Side-chain choices for a minibinder against the protease Prp

The binder covers a helical surface of Prp, the ribosomal processing cysteine protease of Negativicoccus succinicivorans. Much of this surface consists of small or nonpolar side chains, interspersed with threonines and a few charged residues. The binder is a 90-residue miniprotein that meets it with its third and fourth helices.

Target sequence: MILVETQVTDGFCTGFSVNGHADYAEHGSDIVCAAVSAVTLTTAGGLKEVAKFRGHYETQSGMLTVQLTDAPDARSQLLIETMLNGLRQIQAQYPERLTIRERRR

Starting binder: MSESDREEILSIARQIQAMGIDDDPEKFFELLEELREKLEENAEGDADAKFGYDLLSFAMRKAEELRDDPYAAFEVNKLAVNAIFLIISS

Predicted starting complex, target first:
């Protein structure tokens, strides 16, 4: 089971976390874990390396954490929303493998 | 960028968006390369084209590293194309 959580403040996503990220390597044939990891890591890389959003980007055993410290703008929200749309399509095919949750503050 | 180039970029992106994982993989990659080339041609004079080119190049490189995981590679490329479509169409 993979858990993706977004952090939403005043209607804008300021970050997200992925738990279960390293579990796909454990099975080798787990296409769902591989796809979720690839989408979320590419989004994090796109935010950090392409869009140049400052923040805390941390990867550890089975976990990815992104917390943006720059103010949200159209590009950060668009990248995160495209990530969520891709994850929802994966979730629709494998509903017991992926949970997507929003945390509002 | 010119209106003709913008419409061509969006047309290529829409074709990629309409493709599923079971569709022709050779066509999928041809369209990705075409999209990247059109973005590159416009990157010097258009900030959105530059961002799209850098994002697609980043995603295609990551997808190549995932060639043993075709579902993951497909999703990474689709992620980039979807983001580019929204950036260029706005």
């Amino acid at each position: 089971m993979i858990l993706v959580e977004t952090q939403v403040t005043d209607g804008f996503c300021t970050g997200f976390s992925v738990n279960g990220h390293a579990d796909y390597a454990e099975h080798g044939s787990d296409i769902v874990c591989a796809a979720v990891s690839a989408v979320t890591l590419t989004t994090a890389g796109g935010l950090k390396e392409v869009a140049k959003f400052r923040g805390h980007y941390e990867t550890q055993s089975g976990m990815l954490t992104v917390q943006l410290t720059d103010a949200p703008d159209a590009r950060s929200q668009l990248l995160i929303e495209t990530m969520l749309n891709g994850l929802r399509q994966i979730q629709a095919q494998y509903p017991e493998r992926l949970t997507i949750r929003e945390r509002r503050r | 960028m010119s209106e003709s180039d913008r419409e061509e970029i969006l047309s290529i992106a829409r074709q990629i968006q309409a493709m599923g994982i079971d569709d022709d993989p050779e066509k999928f990659f041809e369209l990705l390369e075409e999209l990247r080339e059109k973005l590159e041609e416009n990157a010097e004079g258009d900030a959105d084209a530059k961002f799209g080119y850098d994002l697609l190049s980043f995603a295609m490189r990551k997808a190549e590293e995932l060639r043993d995981d075709p579902y993951a590679a497909f999703e990474v490329n689709k992620l980039a194309v979807n983001a580019i479509f929204l950036i260029i169409s706005s």

On binder helix 3, F51 rests against target V50, A51 and R75, L55 against target L79, and F58 across target T42, G45, E49 and V50. On helix 4, Y71 meets target I31 and A35, while V76, L79, A83, L86 and L87 cover a strip running from target A38 to L78. Every structure and every effect on binding described here comes from a computational prediction, with nothing measured. Each step makes substitutions in the incumbent, the best design so far, and is judged against it.

Step 1. With F51A/N82Q in place, predicted binding falls steeply. Binder F51 had lain against target V50, A51 and R75, whereas N82 only grazed target T82, and the variant can no longer be placed reliably on the target. Loss of the large ring is a plausible cause, although this pair does not separate the two substitutions. Neither is kept.

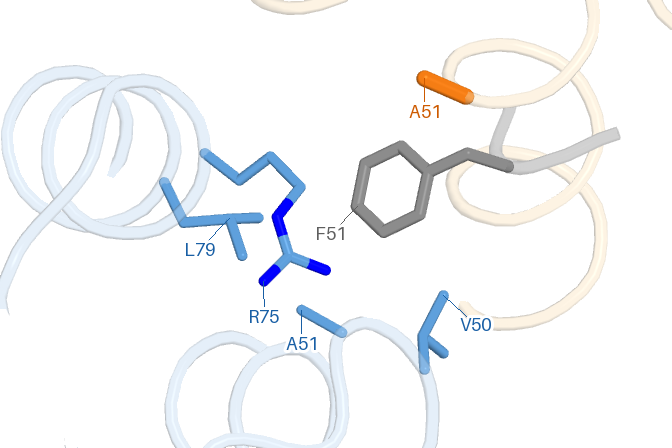
F51A beside target V50, A51, R75 and L79, with the old side chain in gray, the new one in orange and target residues in blue. Throughout, dashed lines are the polar contacts of just the one model drawn; the text goes by what most predictions agree on, which may be fewer bonds.

Step 2. Y71G is a predicted loss for binding. The tyrosine on helix 4 leans on target I31 and A35, while glycine makes no lasting contact. Glycine also tends to loosen helices, so the cost may lie in the backbone as much as in the missing ring. The incumbent stands.

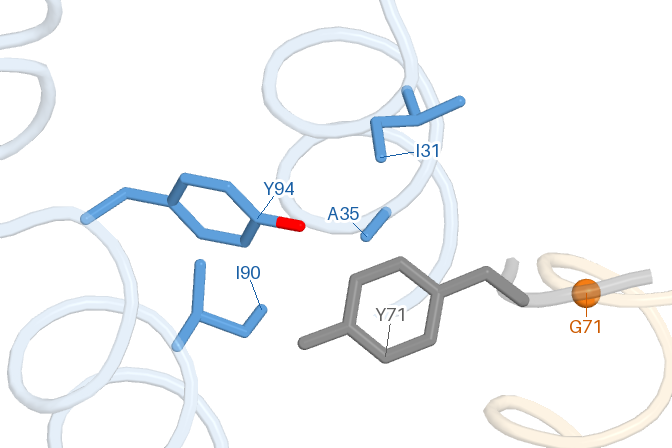
Y71G with target I31, A35, I90 and Y94.

Step 3. When A72F is introduced, the modelled complex is far weaker. This helix 4 alanine lightly brushes target A34, A35 and A38, and phenylalanine leaves no trustworthy bound arrangement. The helices probably approach too closely here to admit a ring, so light contact need not mean spare room. A72 stays.

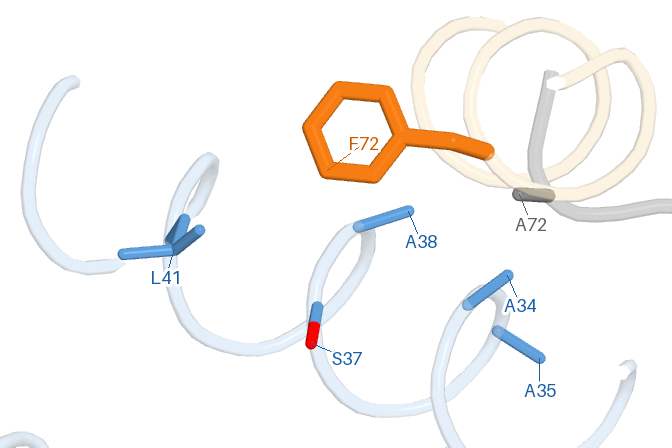
A72F with target A34, A35, S37, A38 and L41.

Step 4. Our model suggests that L86A does not appreciably affect recognition of the target. Alanine sits against target L78 just as leucine does, which implies that the longer branched chain adds little at this point on helix 4. A tie leaves the incumbent in place.

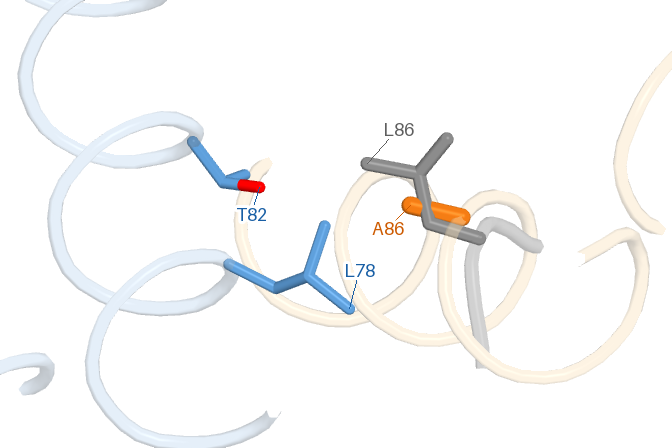
L86A beside target L78 and T82.

Step 5. The E75D/L79E variant's predicted grip is about as tight as before. Binder position 75 trades a glancing touch on target V39 for equally faint ones on A35 and A38. Binder E79 still lies against target V39, T42 and T82, and replaces packing on M83 with a hydrogen bond to its backbone. Elsewhere, binder L55 and L86 gain contacts while F58, Y71 and V76 lose some. These changes may offset one another, and the pair is not adopted.

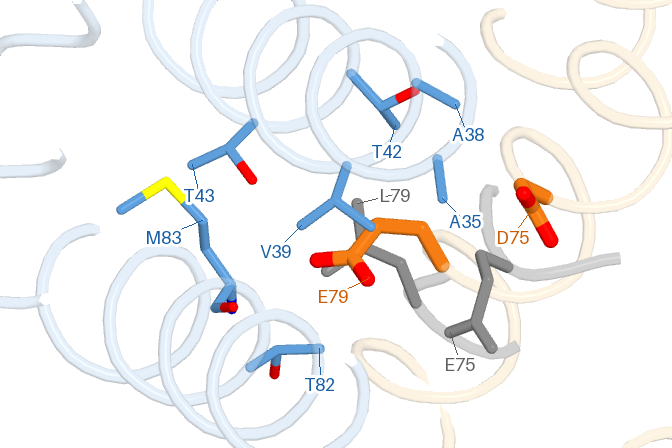
E75D/L79E among target A35, A38, V39, T42, T82 and M83.

Step 6. With F51D in place, computed binding drops sharply. The ring that covered target V50, A51 and R75 gives way to a short carboxylate, and no dependable complex emerges. Aspartate might seem a natural partner for arginine, but this patch appears to need nonpolar bulk, a reading that also fits step 1. F51 is retained.

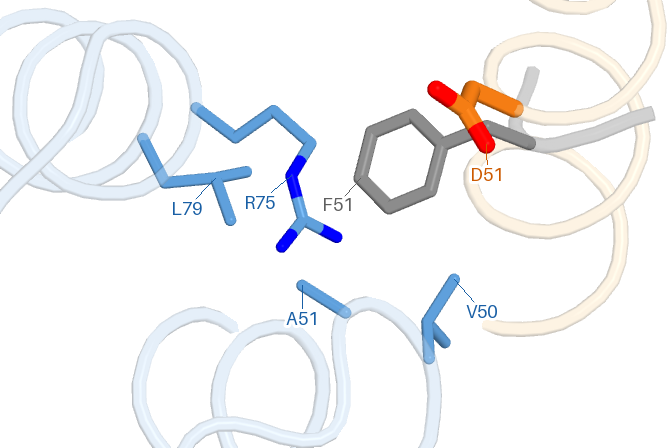
F51D with target V50, A51, R75 and L79.

Step 7. L79F is predicted to be binding-neutral. The ring keeps the leucine's contacts with target T42, T82 and M83, gives up V39, and reaches target T43 and L79. The site seems to accommodate a larger side chain without rewarding it, and the binder keeps its leucine.

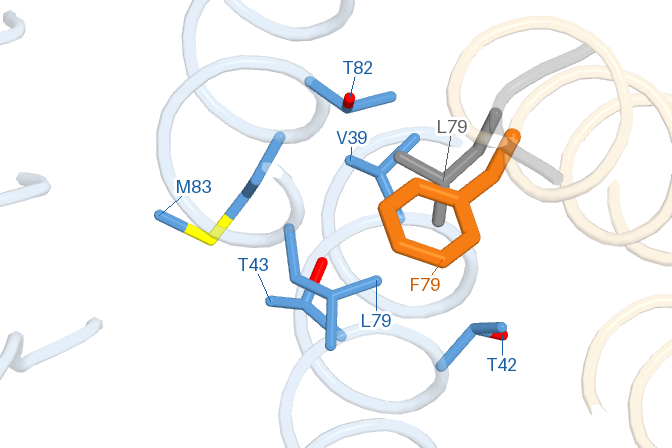
Binder L79F among target V39, T42, T43, L79, T82 and M83.

Step 8. When E75L is introduced, the modelled complex is tighter. Glutamate on helix 4 scarcely reached target V39, whereas leucine settles against both V39 and I90, although binder L79 loses touch with target T42. A nonpolar side chain presumably suits these two aliphatic residues better than a charge that prefers water. This variant becomes the incumbent.

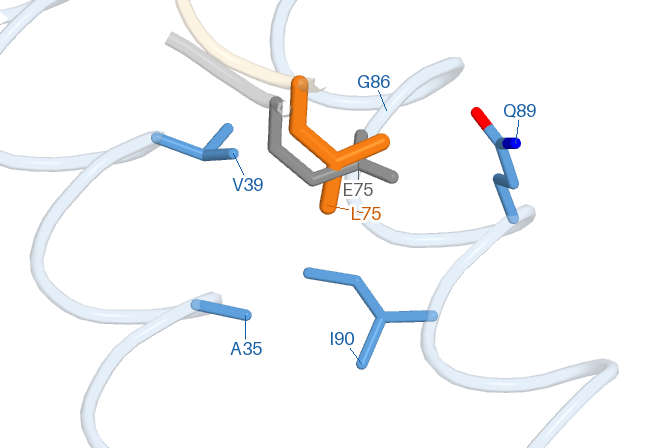
E75L with target A35, V39, G86, Q89 and I90.

Step 9. Our model suggests that L86A/I87L enhances recognition of the target. Both positions contact target L78 before and after, while binder L79 shifts from target V39 to T42. L86A alone was neutral in step 4, hinting that leucine's shape fits better at 87, but that comparison preceded E75L, so the credit remains uncertain. Both substitutions are carried forward.

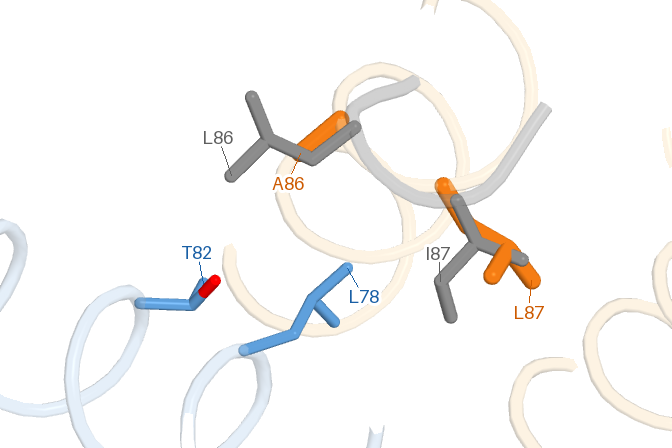
L86A/I87L beside target L78 and T82.

Step 10. The A47E/Y71E variant's grip is expected to be looser than before. Binder position 47 keeps its backbone hydrogen bond to target R75. At 71, packing against target I31 and A35 and a hydrogen bond to Q93 dwindle to a faint touch on I31. Binder L75 also loses target V39 and I90, and F58 loses T42, though binder L79 regains V39. A charge at 71 may unsettle this nonpolar region, but neither substitution is tested alone. Both are dropped.

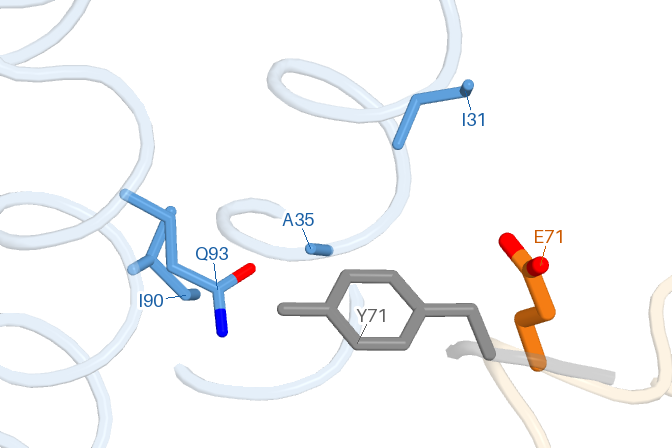
Y71E with target I31, A35, I90 and Q93.

Step 11. With L87Y in place, predicted binding falls. Tyrosine keeps target L78 and extends to A74 and R75, yet binder A47 loses its backbone hydrogen bond to R75, and F51 parts from target L79. Binder L79 also slides from target T42 to V39. The bulky ring may win its new contacts by displacing helix 3, and L87 stays.

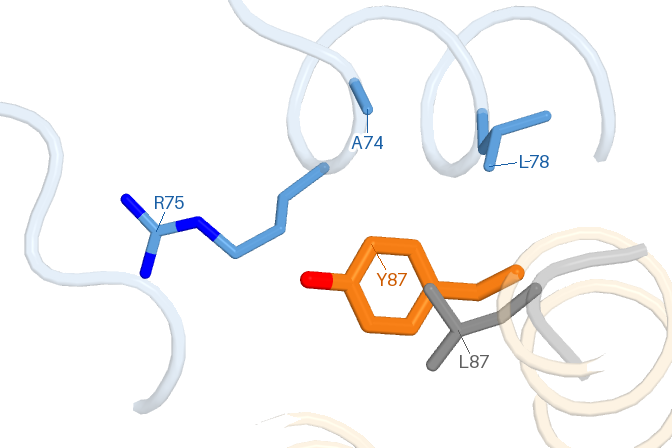
L87Y beside target A74, R75 and L78.

Step 12. A86K is a computed gain for binding. Lysine lies against target L78 as alanine did, and binder L79 recovers target V39. Length alone is an unlikely explanation, since leucine and alanine tied here earlier. The positive charge may complement nearby target E81, but no salt bridge appears, so the contacts leave the gain largely unexplained. K86 joins the incumbent.

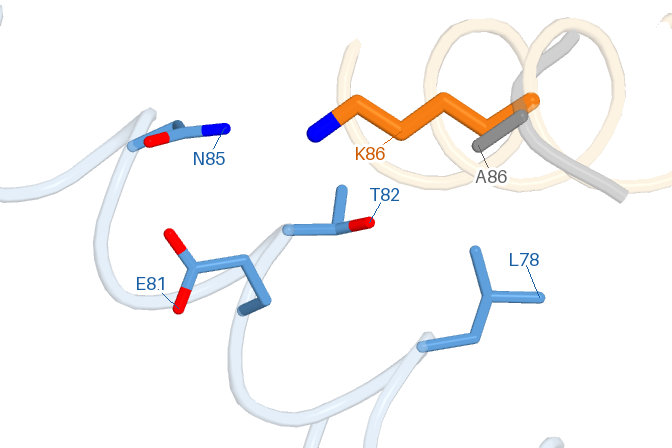
A86K with target L78, E81, T82 and N85.

Step 13. When K62G/L66M is introduced, the predicted complex is essentially no different in strength. On helix 3, glycine gives up the lysine's marginal contact with target T42, while methionine rests on target A38, which leucine only skimmed. The effects may be small or may cancel, and the incumbent is unchanged.

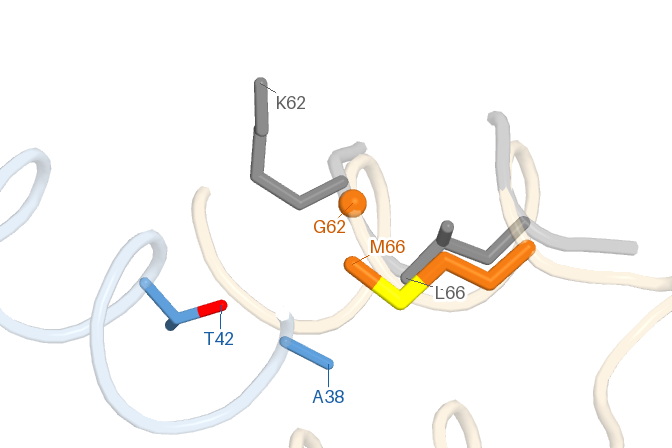
K62G/L66M beside target A38 and T42.

Step 14. Our model suggests that Y71V leaves recognition of the target much as it was. Valine fails to hold the tyrosine's contacts with target I31 and A35, and binder F58 loses target T42. The ring therefore looks dispensable in this incumbent, and the earlier losses involving 71 may owe more to flexibility or charge, or to their different backgrounds. Y71 remains.

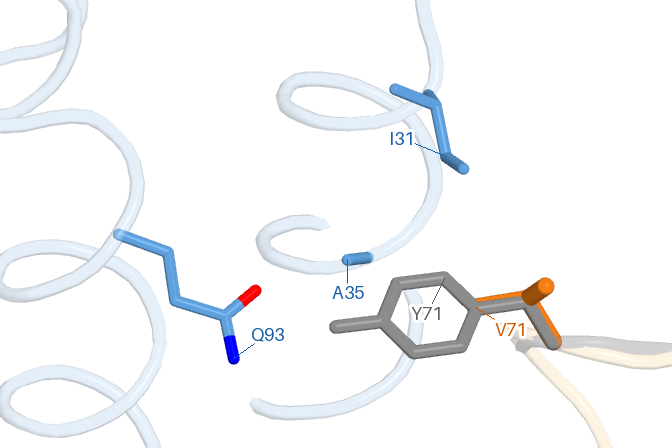
Y71V with target I31, A35 and Q93.

Step 15. The D54V/L87F variant's modelled grip is far looser than before. Binder D54 had only brushed target V50, and L87 had rested on target L78, but the variant finds no convincing placement. Crowding by a ring at 87 would agree with step 11, although valine on helix 3 may share the blame. The pair is set aside.

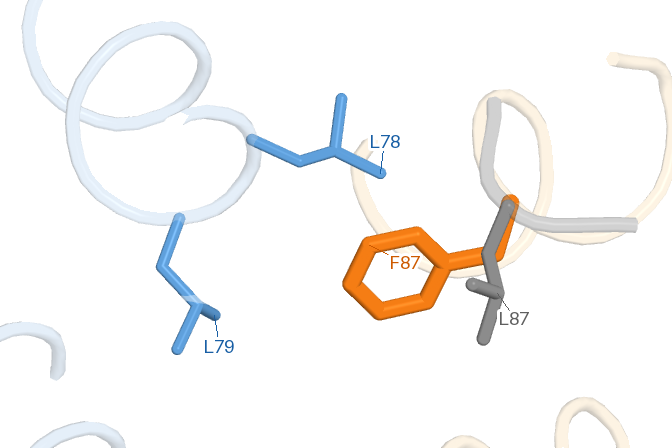
L87F beside target L78 and L79.

Step 16. With D54E in place, predicted binding stays level. Glutamate keeps the charge and, like aspartate, hardly reaches target V50, so its extra length apparently offers nothing. The incumbent is kept.

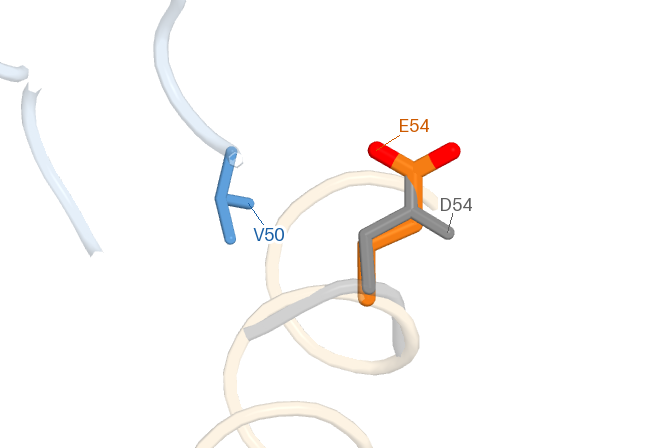
D54E beside target V50.

The best design is the incumbent from step 12. It differs from the start by E75L/L86K/I87L and is predicted to bind far better, with a confidently modelled interface.

Final binder: MSESDREEILSIARQIQAMGIDDDPEKFFELLEELREKLEENAEGDADAKFGYDLLSFAMRKAEELRDDPYAAFLVNKLAVNAIFKLISS

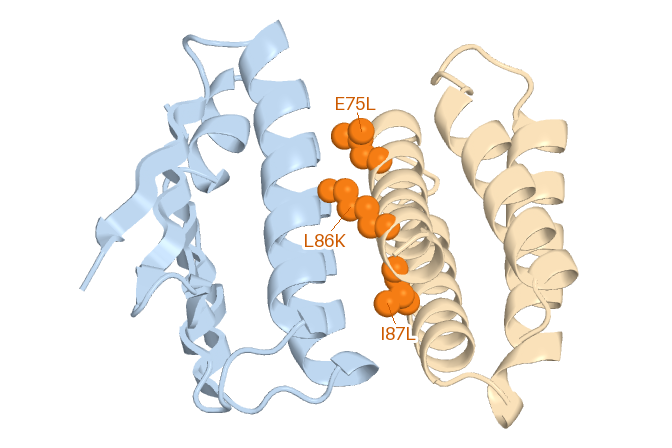
The whole final complex, with the target in pale blue, the binder in pale orange and the side chains that differ from the start as orange spheres.

Against this target, the predictions favor a largely nonpolar face spanning two binder helices. On helix 3, they favor a large hydrophobic side chain at 51, where phenylalanine covers target V50, A51, R75 and L79. Binder L55 and F58 extend that face, while the A47 backbone and a D48 salt bridge hold target R75, though the value of these contacts is not tested separately.

On helix 4, the predictions favor leucine at 75 against target A35, V39 and I90, and lysine at 86 with leucine at 87 over target L78. Binder V76, L79 and A83 fill the stretch between. Position 79 tolerates varied chemistry, and 71 accepts tyrosine or valine. The choices to avoid are a small or acidic residue at 51, a bulky one at 72, an aromatic ring at 87, and glycine or possibly an acid at 71.